# Design review: a minibinder against the Tol-pal system-associated acyl-CoA thioesterase

This site asks a binder to satisfy two kinds of chemistry at once: a strand edge with backbone groups available for hydrogen bonding, and a neighbouring helix that mixes greasy and charged side chains. The target is the Tol-pal system-associated acyl-CoA thioesterase from Pseudomonadota, possibly just one domain of it.

Target sequence: MRVYYEDTDAGGVAYHTSYLRWFERGRTEWLRALGFGQAELTERTGRLFVVRSLSVDYLAPARLDDRLQVLTRAARRGRARLCFHQETHALAPAEATLCRGRVEVVCMDTTGRPRPLPPEICTRLDDVG

Starting 63-residue minibinder: MIHKIPVFDEKGKLIEVFEVESDEPDFKAVREVNGKKYEFSGYNYYFRNEDGELVVVLQEVER

The two are predicted to dock like this:
């Protein structure tokens, strides 16, 4: 994906919050790669994911017109949590690792109480394909 | 139309560009490179790494 004007300050450097939005898109696509949409999952199971904590190392600036990718992987942490490890890489015009993050999300019900991860997600995390 | 989808290794090095003919923006495809399986959903793709973890690569490139 490309860095646009809306992602950057007047100097053409991405806002720190731009990386967080890119990470969120990566987590959305990670869930979709397992076969689940967020809205569909909540409608069917009453479960939703809430960010509990976020730790980010900003290593290099993303600049206007950079081409990026976001890598997302995750593992279970206990019965109700996923720990995501995410990176943003610049691919063009110059290759660089721009950002690393750890994002802990908690599975909750619609009343805000922590609940176990849906079993179908656990099955897919362990599925070899 | 023909979509050209770049695939990169874990270090960000280009390893191949896949071509997929589809008129659907949410096309799906499966390809194998060097014995490793890559699954595509549009321009995004995913694979299992050496530790068996699902790695999802978000990349949106202009056609």
């Amino acid at each position: 994906m490309r860095v646009y004007y809306e992602d950057t300050d007047a100097g053409g450097v991405a806002y720190h919050t731009s990386y967080l939005r890119w990470f969120e898109r990566g987590r959305t696509e990670w869930l979709r790669a397992l076969g689940f949409g967020q809205a569909e999952l909540t409608e069917r199971t009453g479960r939703l994911f809430v960010v509990r904590s976020l730790s980010v190392d900003y290593l290099a600036p993303a600049r206007l017109d950079d081409r990026l990718q976001v890598l997302t992987r995750a593992a279970r942490r206990g019965r109700a949590r996923l720990c995501f490890h995410q990176e943003t890489h610049a691919l063009a015009p110059a290759e660089a690792t721009l950002c690393r993050g750890r994002v802990e999300v908690v599975c909750m019900d619609t009343t805000g109480r922590p609940r176990p991860l849906p079993p179908e997600i656990c099955t897919r995390l362990d599925d070899v394909g | 139309m023909i979509h050209k989808i770049p695939v990169f290794d874990e270090k960000g090095k280009l390893i191949e560009v896949f071509e997929v003919e589809s008129d659907e923006p949410d096309f799906k495809a499966v390809r194998e490179v060097n014995g490793k399986k890559y699954e595509f959903s549009g321009y995004n793709y995913y694979f299992r790494n050496e530790d068996g973890e699902l790695v999802v690569v978000l990349q949106e490139v202009e056609r």

All structures and outcomes here are computed, and none is confirmed by experiment. Each mutant is built from, and compared with, the best design so far, called the incumbent.

At the start, the binder's sixth strand pairs with the target's strand edge, binder Val56 with target Thr72 and binder Leu58 with target Val70. Binder Glu53 forms a salt bridge with target Arg73.

## L58M/E62K

The L58M/E62K mutant is expected to bind more strongly than the starting design, and it becomes the incumbent. Binder Met58 keeps leucine's backbone bond to target Val70 and its packing against Met1, Arg25, Gly26 and Val70, while also reaching Glu29. Binder loop position 62 goes from brushing target Arg2 to brushing Glu29 and Arg32.

Nearby, binder Val57 gains contact with target Leu71, binder Val61 with target Arg25, and binder Gln59 hydrogen-bonds to target Gln69. Methionine's flexible reach may help, but neither change is tested alone.

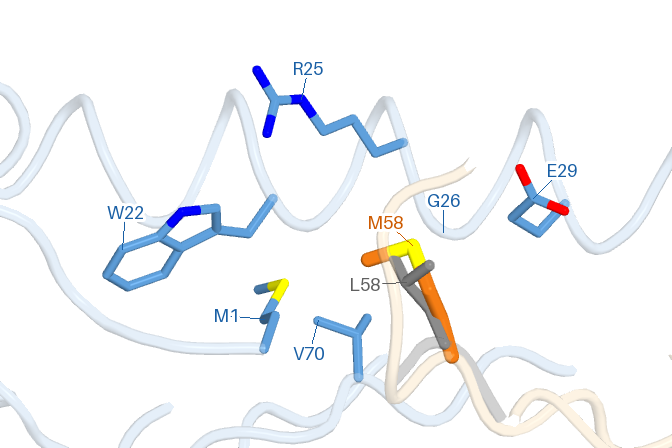
L58M, with the old side chain gray, the new one orange, and target residues including Met1, Arg25, Glu29 and Val70 blue. In every panel, a dashed line is a polar contact in that particular model; a bond that most other predictions lack is treated as absent in the text.

## E60R

The predicted effect of E60R is much weaker binding. Binder Glu60, in a loop, only grazes target Met1, and arginine finds no consistent partner. The binder shifts, and its Gln59 loses the hydrogen bond to target Gln69. Charge reversal may be responsible, though so faint a contact explains little.

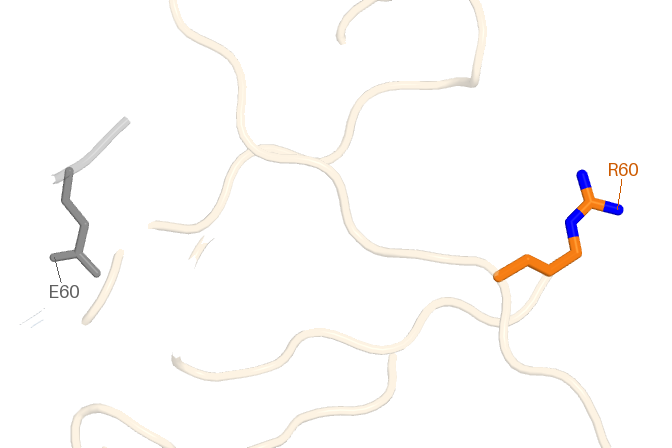
E60R with the two binders superposed and no target residue near enough to draw.

## L54Y

With L54Y in place, the binder is predicted to bind far worse. Binder Leu54, on the pairing strand, rests against Leu34 of the target helix. With tyrosine, no reliable placement emerges, suggesting that a large ring with a polar tip fits this nonpolar spot poorly.

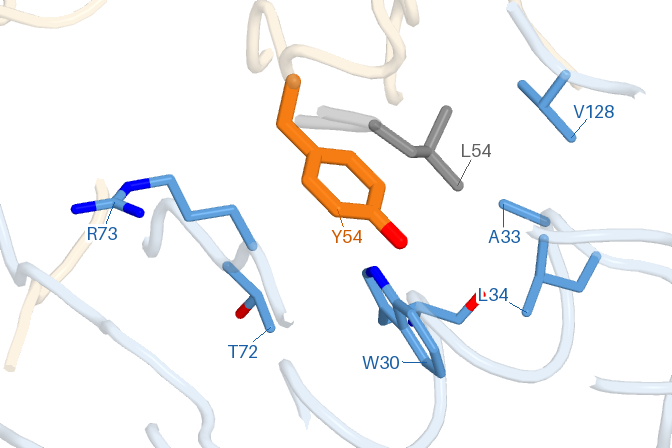
L54Y overlaid on the incumbent's pose, near target Trp30, Ala33 and Leu34.

## K11Q/R63E

When K11Q/R63E goes into the binder, predicted affinity falls sharply. Both are loop positions with marginal contacts, binder Lys11 to target His89 and binder Arg63 to target Arg32, yet the mutant has no dependable pose. The pair makes the binder more negative, but the contacts neither explain the loss nor single out one change.

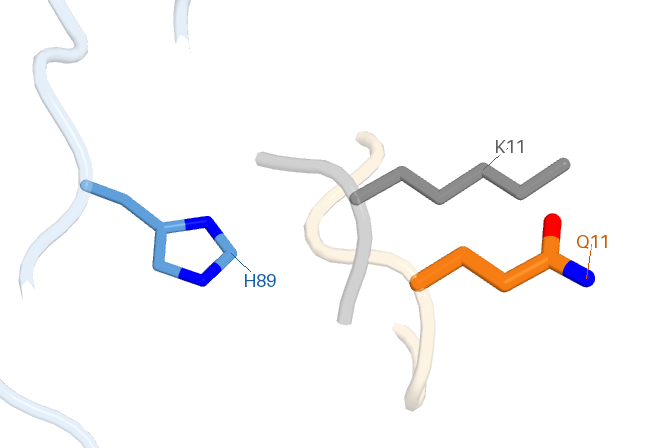
K11Q overlaid on the incumbent's pose, beside target His89.

## R48E

Against the incumbent, R48E binds far worse in the prediction. Binder Arg48, on the fifth strand, hydrogen-bonds to the backbone of target Leu125, at the end of a helix. Glutamate leaves the complex uncertain, probably because it is shorter and cannot donate hydrogen bonds to backbone carbonyls.

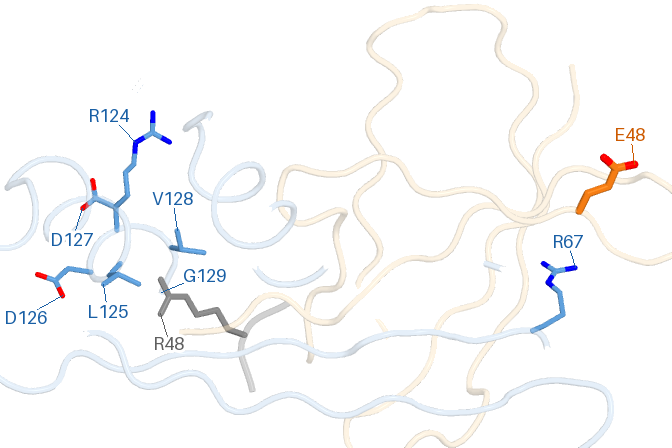
R48E overlaid on the incumbent's pose, near target Arg124, Leu125 and Asp127.

## V56N

The V56N mutant is expected to bind much more weakly. Binder Val56 pairs with the backbone of target Thr72 and packs against Glu29 and Trp30. With asparagine, no convincing binding mode is found. Valine favors strands and suits an aromatic neighbour, whereas asparagine plausibly weakens the strand and buries a polar amide.

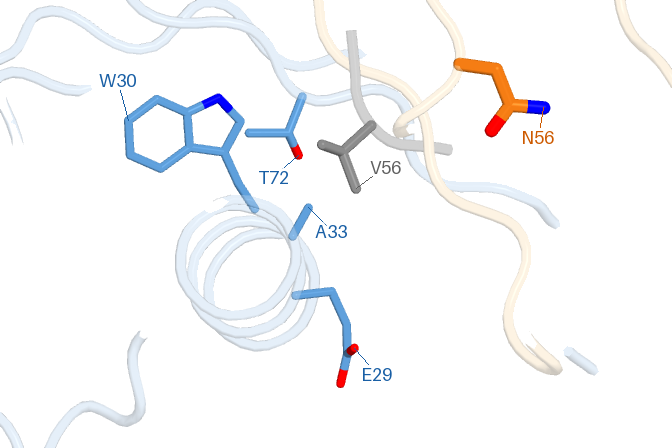
V56N overlaid on the incumbent's pose, among target Glu29, Trp30, Ala33 and Thr72.

## M58Y

The computed effect of M58Y is a large loss of binding. Binder Met58 sits between the target's strand and helix, against Val70, Arg25 and Gly26 among others, and tyrosine yields no trustworthy pose. Since both leucine and methionine fit, the space seems to admit an aliphatic chain more readily than a rigid ring.

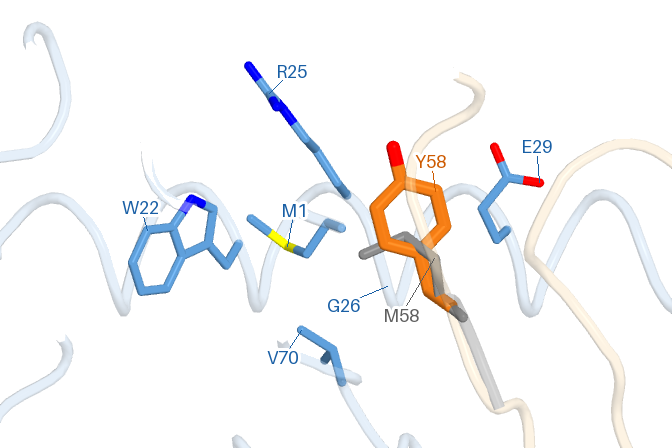
M58Y among target Met1, Trp22, Arg25, Gly26, Glu29 and Val70.

## K13F

With K13F, predicted binding is about the same, and the change is not kept. Binder Lys13, in a loop, just reaches target Glu95, while phenylalanine packs against it. A ring laid on a charged loop residue apparently adds contact without adding much benefit.

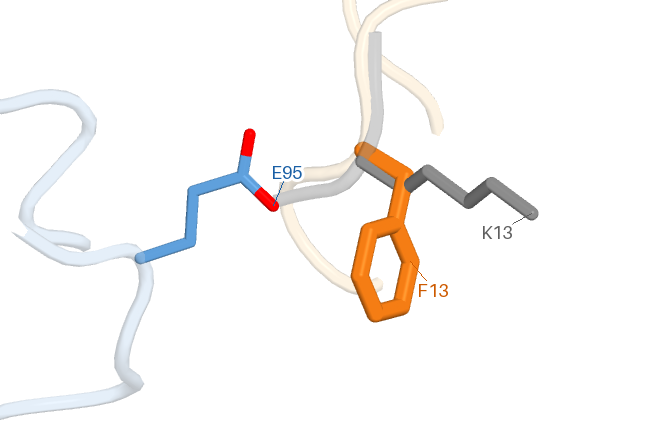
K13F beside target Glu95.

## N49E

When N49E is introduced, modelled affinity drops steeply. Binder Asn49, on the fifth strand, lightly touches target Arg73. Glutamate might seem a natural partner for that arginine, but the mutant cannot be placed with confidence. The original contact does not account for this.

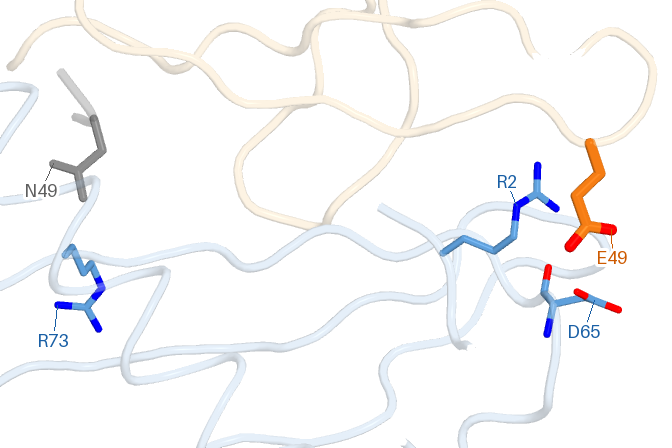
N49E overlaid on the incumbent's pose, with target Arg2, Asp65 and Arg73.

## G12L

Compared with the incumbent, G12L is predicted to bind better, and it is carried forward alongside L58M/E62K. Binder Gly12, in a loop, only skims target His89, Leu91 and Glu95, whereas leucine packs against His89, Glu95 and Ala96. It probably covers surface that glycine leaves bare.

The pairing strand gains contacts too: binder Leu54 makes a backbone hydrogen bond to target Trp30, and binder Val55 packs against target Leu71.

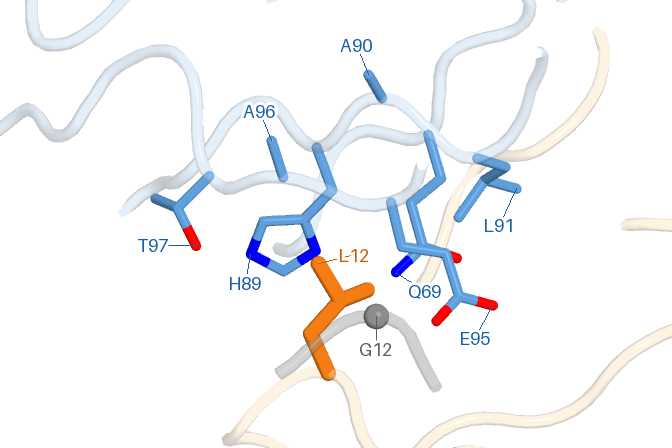
G12L with target residues including His89, Leu91, Glu95 and Ala96.

## V56N with Leu12 present

On this background, the V56N mutant is again expected to bind much more weakly. Binder Val56 still contacts target Glu29, Trp30 and Thr72, and asparagine again leaves the pose unresolved. The added loop packing does not appear to compensate for a polar residue in mid-strand.

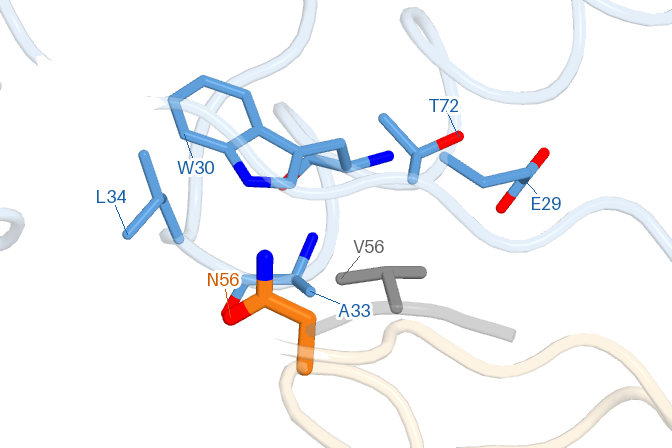
V56N overlaid on the incumbent's pose, near target Glu29, Trp30, Leu34 and Thr72.

## F8T/L12S

The predicted effect of F8T/L12S is far weaker binding. Binder Phe8, on the first strand, packs against target Leu91, and binder Leu12 against target His89, Glu95 and Ala96. Neither small polar replacement holds a contact.

The pose moves, and binder Arg48, Leu54 and Val55 lose their respective contacts with target Leu125, Trp30 and Leu71. This nonpolar patch may help position the whole binder, although the two changes cannot be separated.

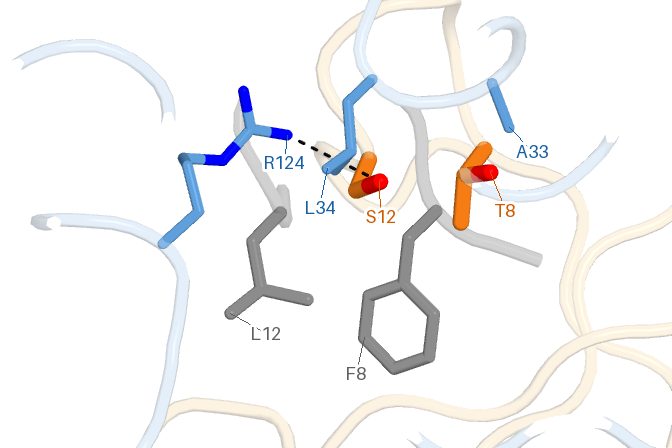
F8T/L12S with the two binders superposed, and target Ala33, Leu34 and Arg124.

## V55T

With V55T, the binder is predicted to bind far worse. Binder Val55, on the pairing strand, lies against target Leu71, and threonine gives no credible complex. It keeps valine's branched shape but swaps a methyl for a hydroxyl, which points to a need for nonpolar character.

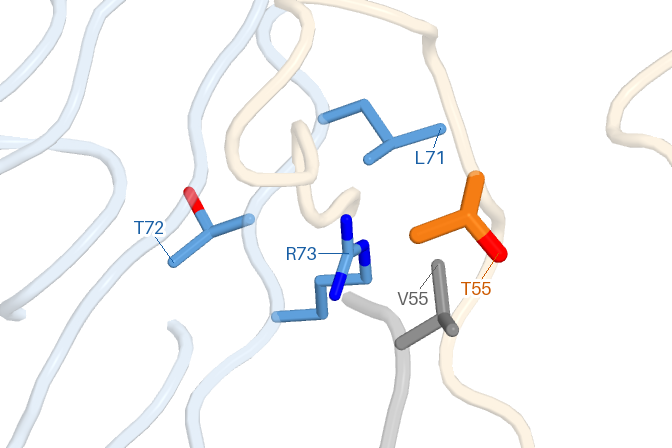
V55T overlaid on the incumbent's pose, beside target Leu71, Thr72 and Arg73.

## R48V

When R48V is made, predicted affinity falls heavily. In this incumbent, binder Arg48 hydrogen-bonds to the backbone of target Arg124, Leu125 and Asp127. Valine offers neither reach nor side-chain donors, and no reliable pose results. Because it is uncharged, the earlier glutamate result probably reflects more than charge repulsion.

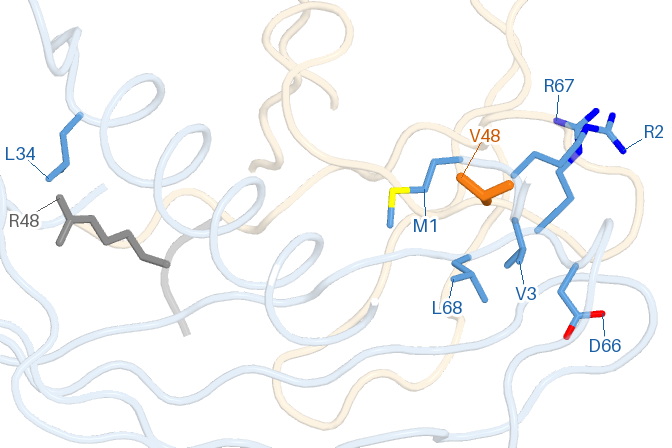
R48V overlaid on the incumbent's pose, with target residues including Met1, Leu34, Arg67 and Leu68.

## R48F/M58F

Against the incumbent, R48F/M58F binds far worse in the prediction. It removes binder Arg48's hydrogen bonds to the target backbone and replaces binder Met58 with a ring beside target Gly26 and Val70. The placement becomes uncertain. Either change could suffice, given the single mutants at these positions.

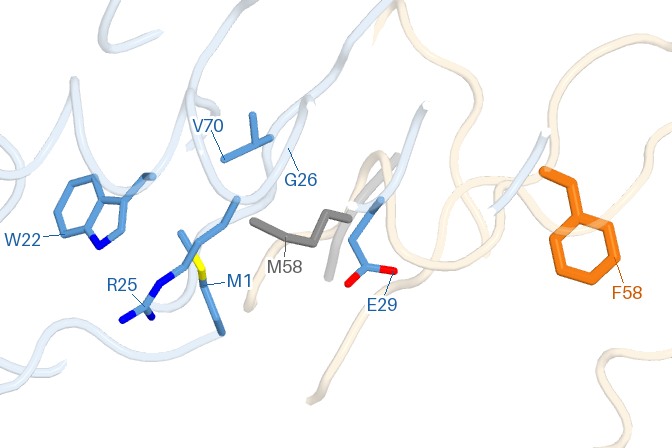
M58F among target Met1, Trp22, Arg25, Gly26, Glu29 and Val70.

## L54G

The L54G mutant is expected to bind much more weakly. Binder Leu54 now packs against target Trp30, Ala33 and Leu34, besides its backbone bond to Trp30. Glycine removes the side chain and may loosen the strand, and no dependable pose is found. Taken with tyrosine, this suggests a preference for a medium-sized nonpolar residue.

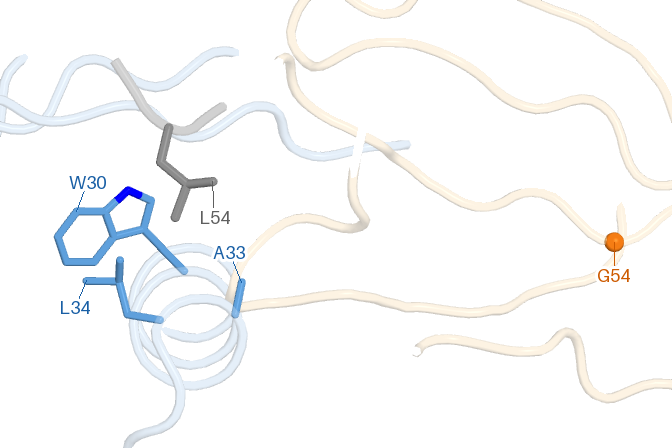
L54G overlaid on the incumbent's pose, beside target Trp30, Ala33 and Leu34.

## The resulting design

The best design overall carries G12L/L58M/E62K. It is predicted to bind far better than the start, with a confidently modelled interface.

Final sequence: MIHKIPVFDEKLKLIEVFEVESDEPDFKAVREVNGKKYEFSGYNYYFRNEDGELVVVMQEVKR

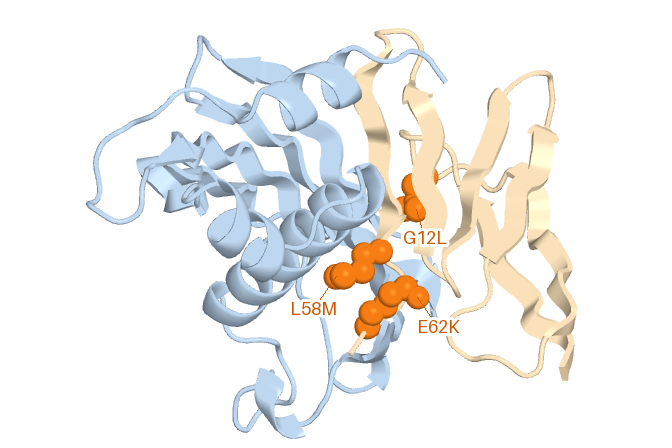
The final complex, with the target pale blue, the binder pale orange, and side chains that differ from the start as orange spheres.

## What this target wants

The predictions favor a binder strand paired with target Val70 and Thr72 and lined with aliphatic side chains. That means leucine at 54 against target Trp30, Ala33 and Leu34, valine at 55 against target Leu71, and valine at 56 against target Glu29 and Trp30. At 58, methionine fits over target Gly26, and leucine is also accommodated.

On the flanks, they favor arginine at binder position 48, bonding to the target backbone at Arg124, Leu125 and Asp127, and leucine at 12, against target His89, Glu95 and Ala96. Binder Phe8 on target Leu91 looks worth keeping, though it is never changed alone. Binder Tyr46 on target Ala33, and the salt bridges from binder Glu10 and Glu53 to target Arg73, are present but untested.

The predictions argue against rings at binder positions 54 and 58, glycine at 54, polar residues at 55 and 56, and replacing Arg48. Charge changes at the margins also need care, since E60R, N49E and K11Q/R63E all carry large predicted losses despite altering residues that scarcely reach the target.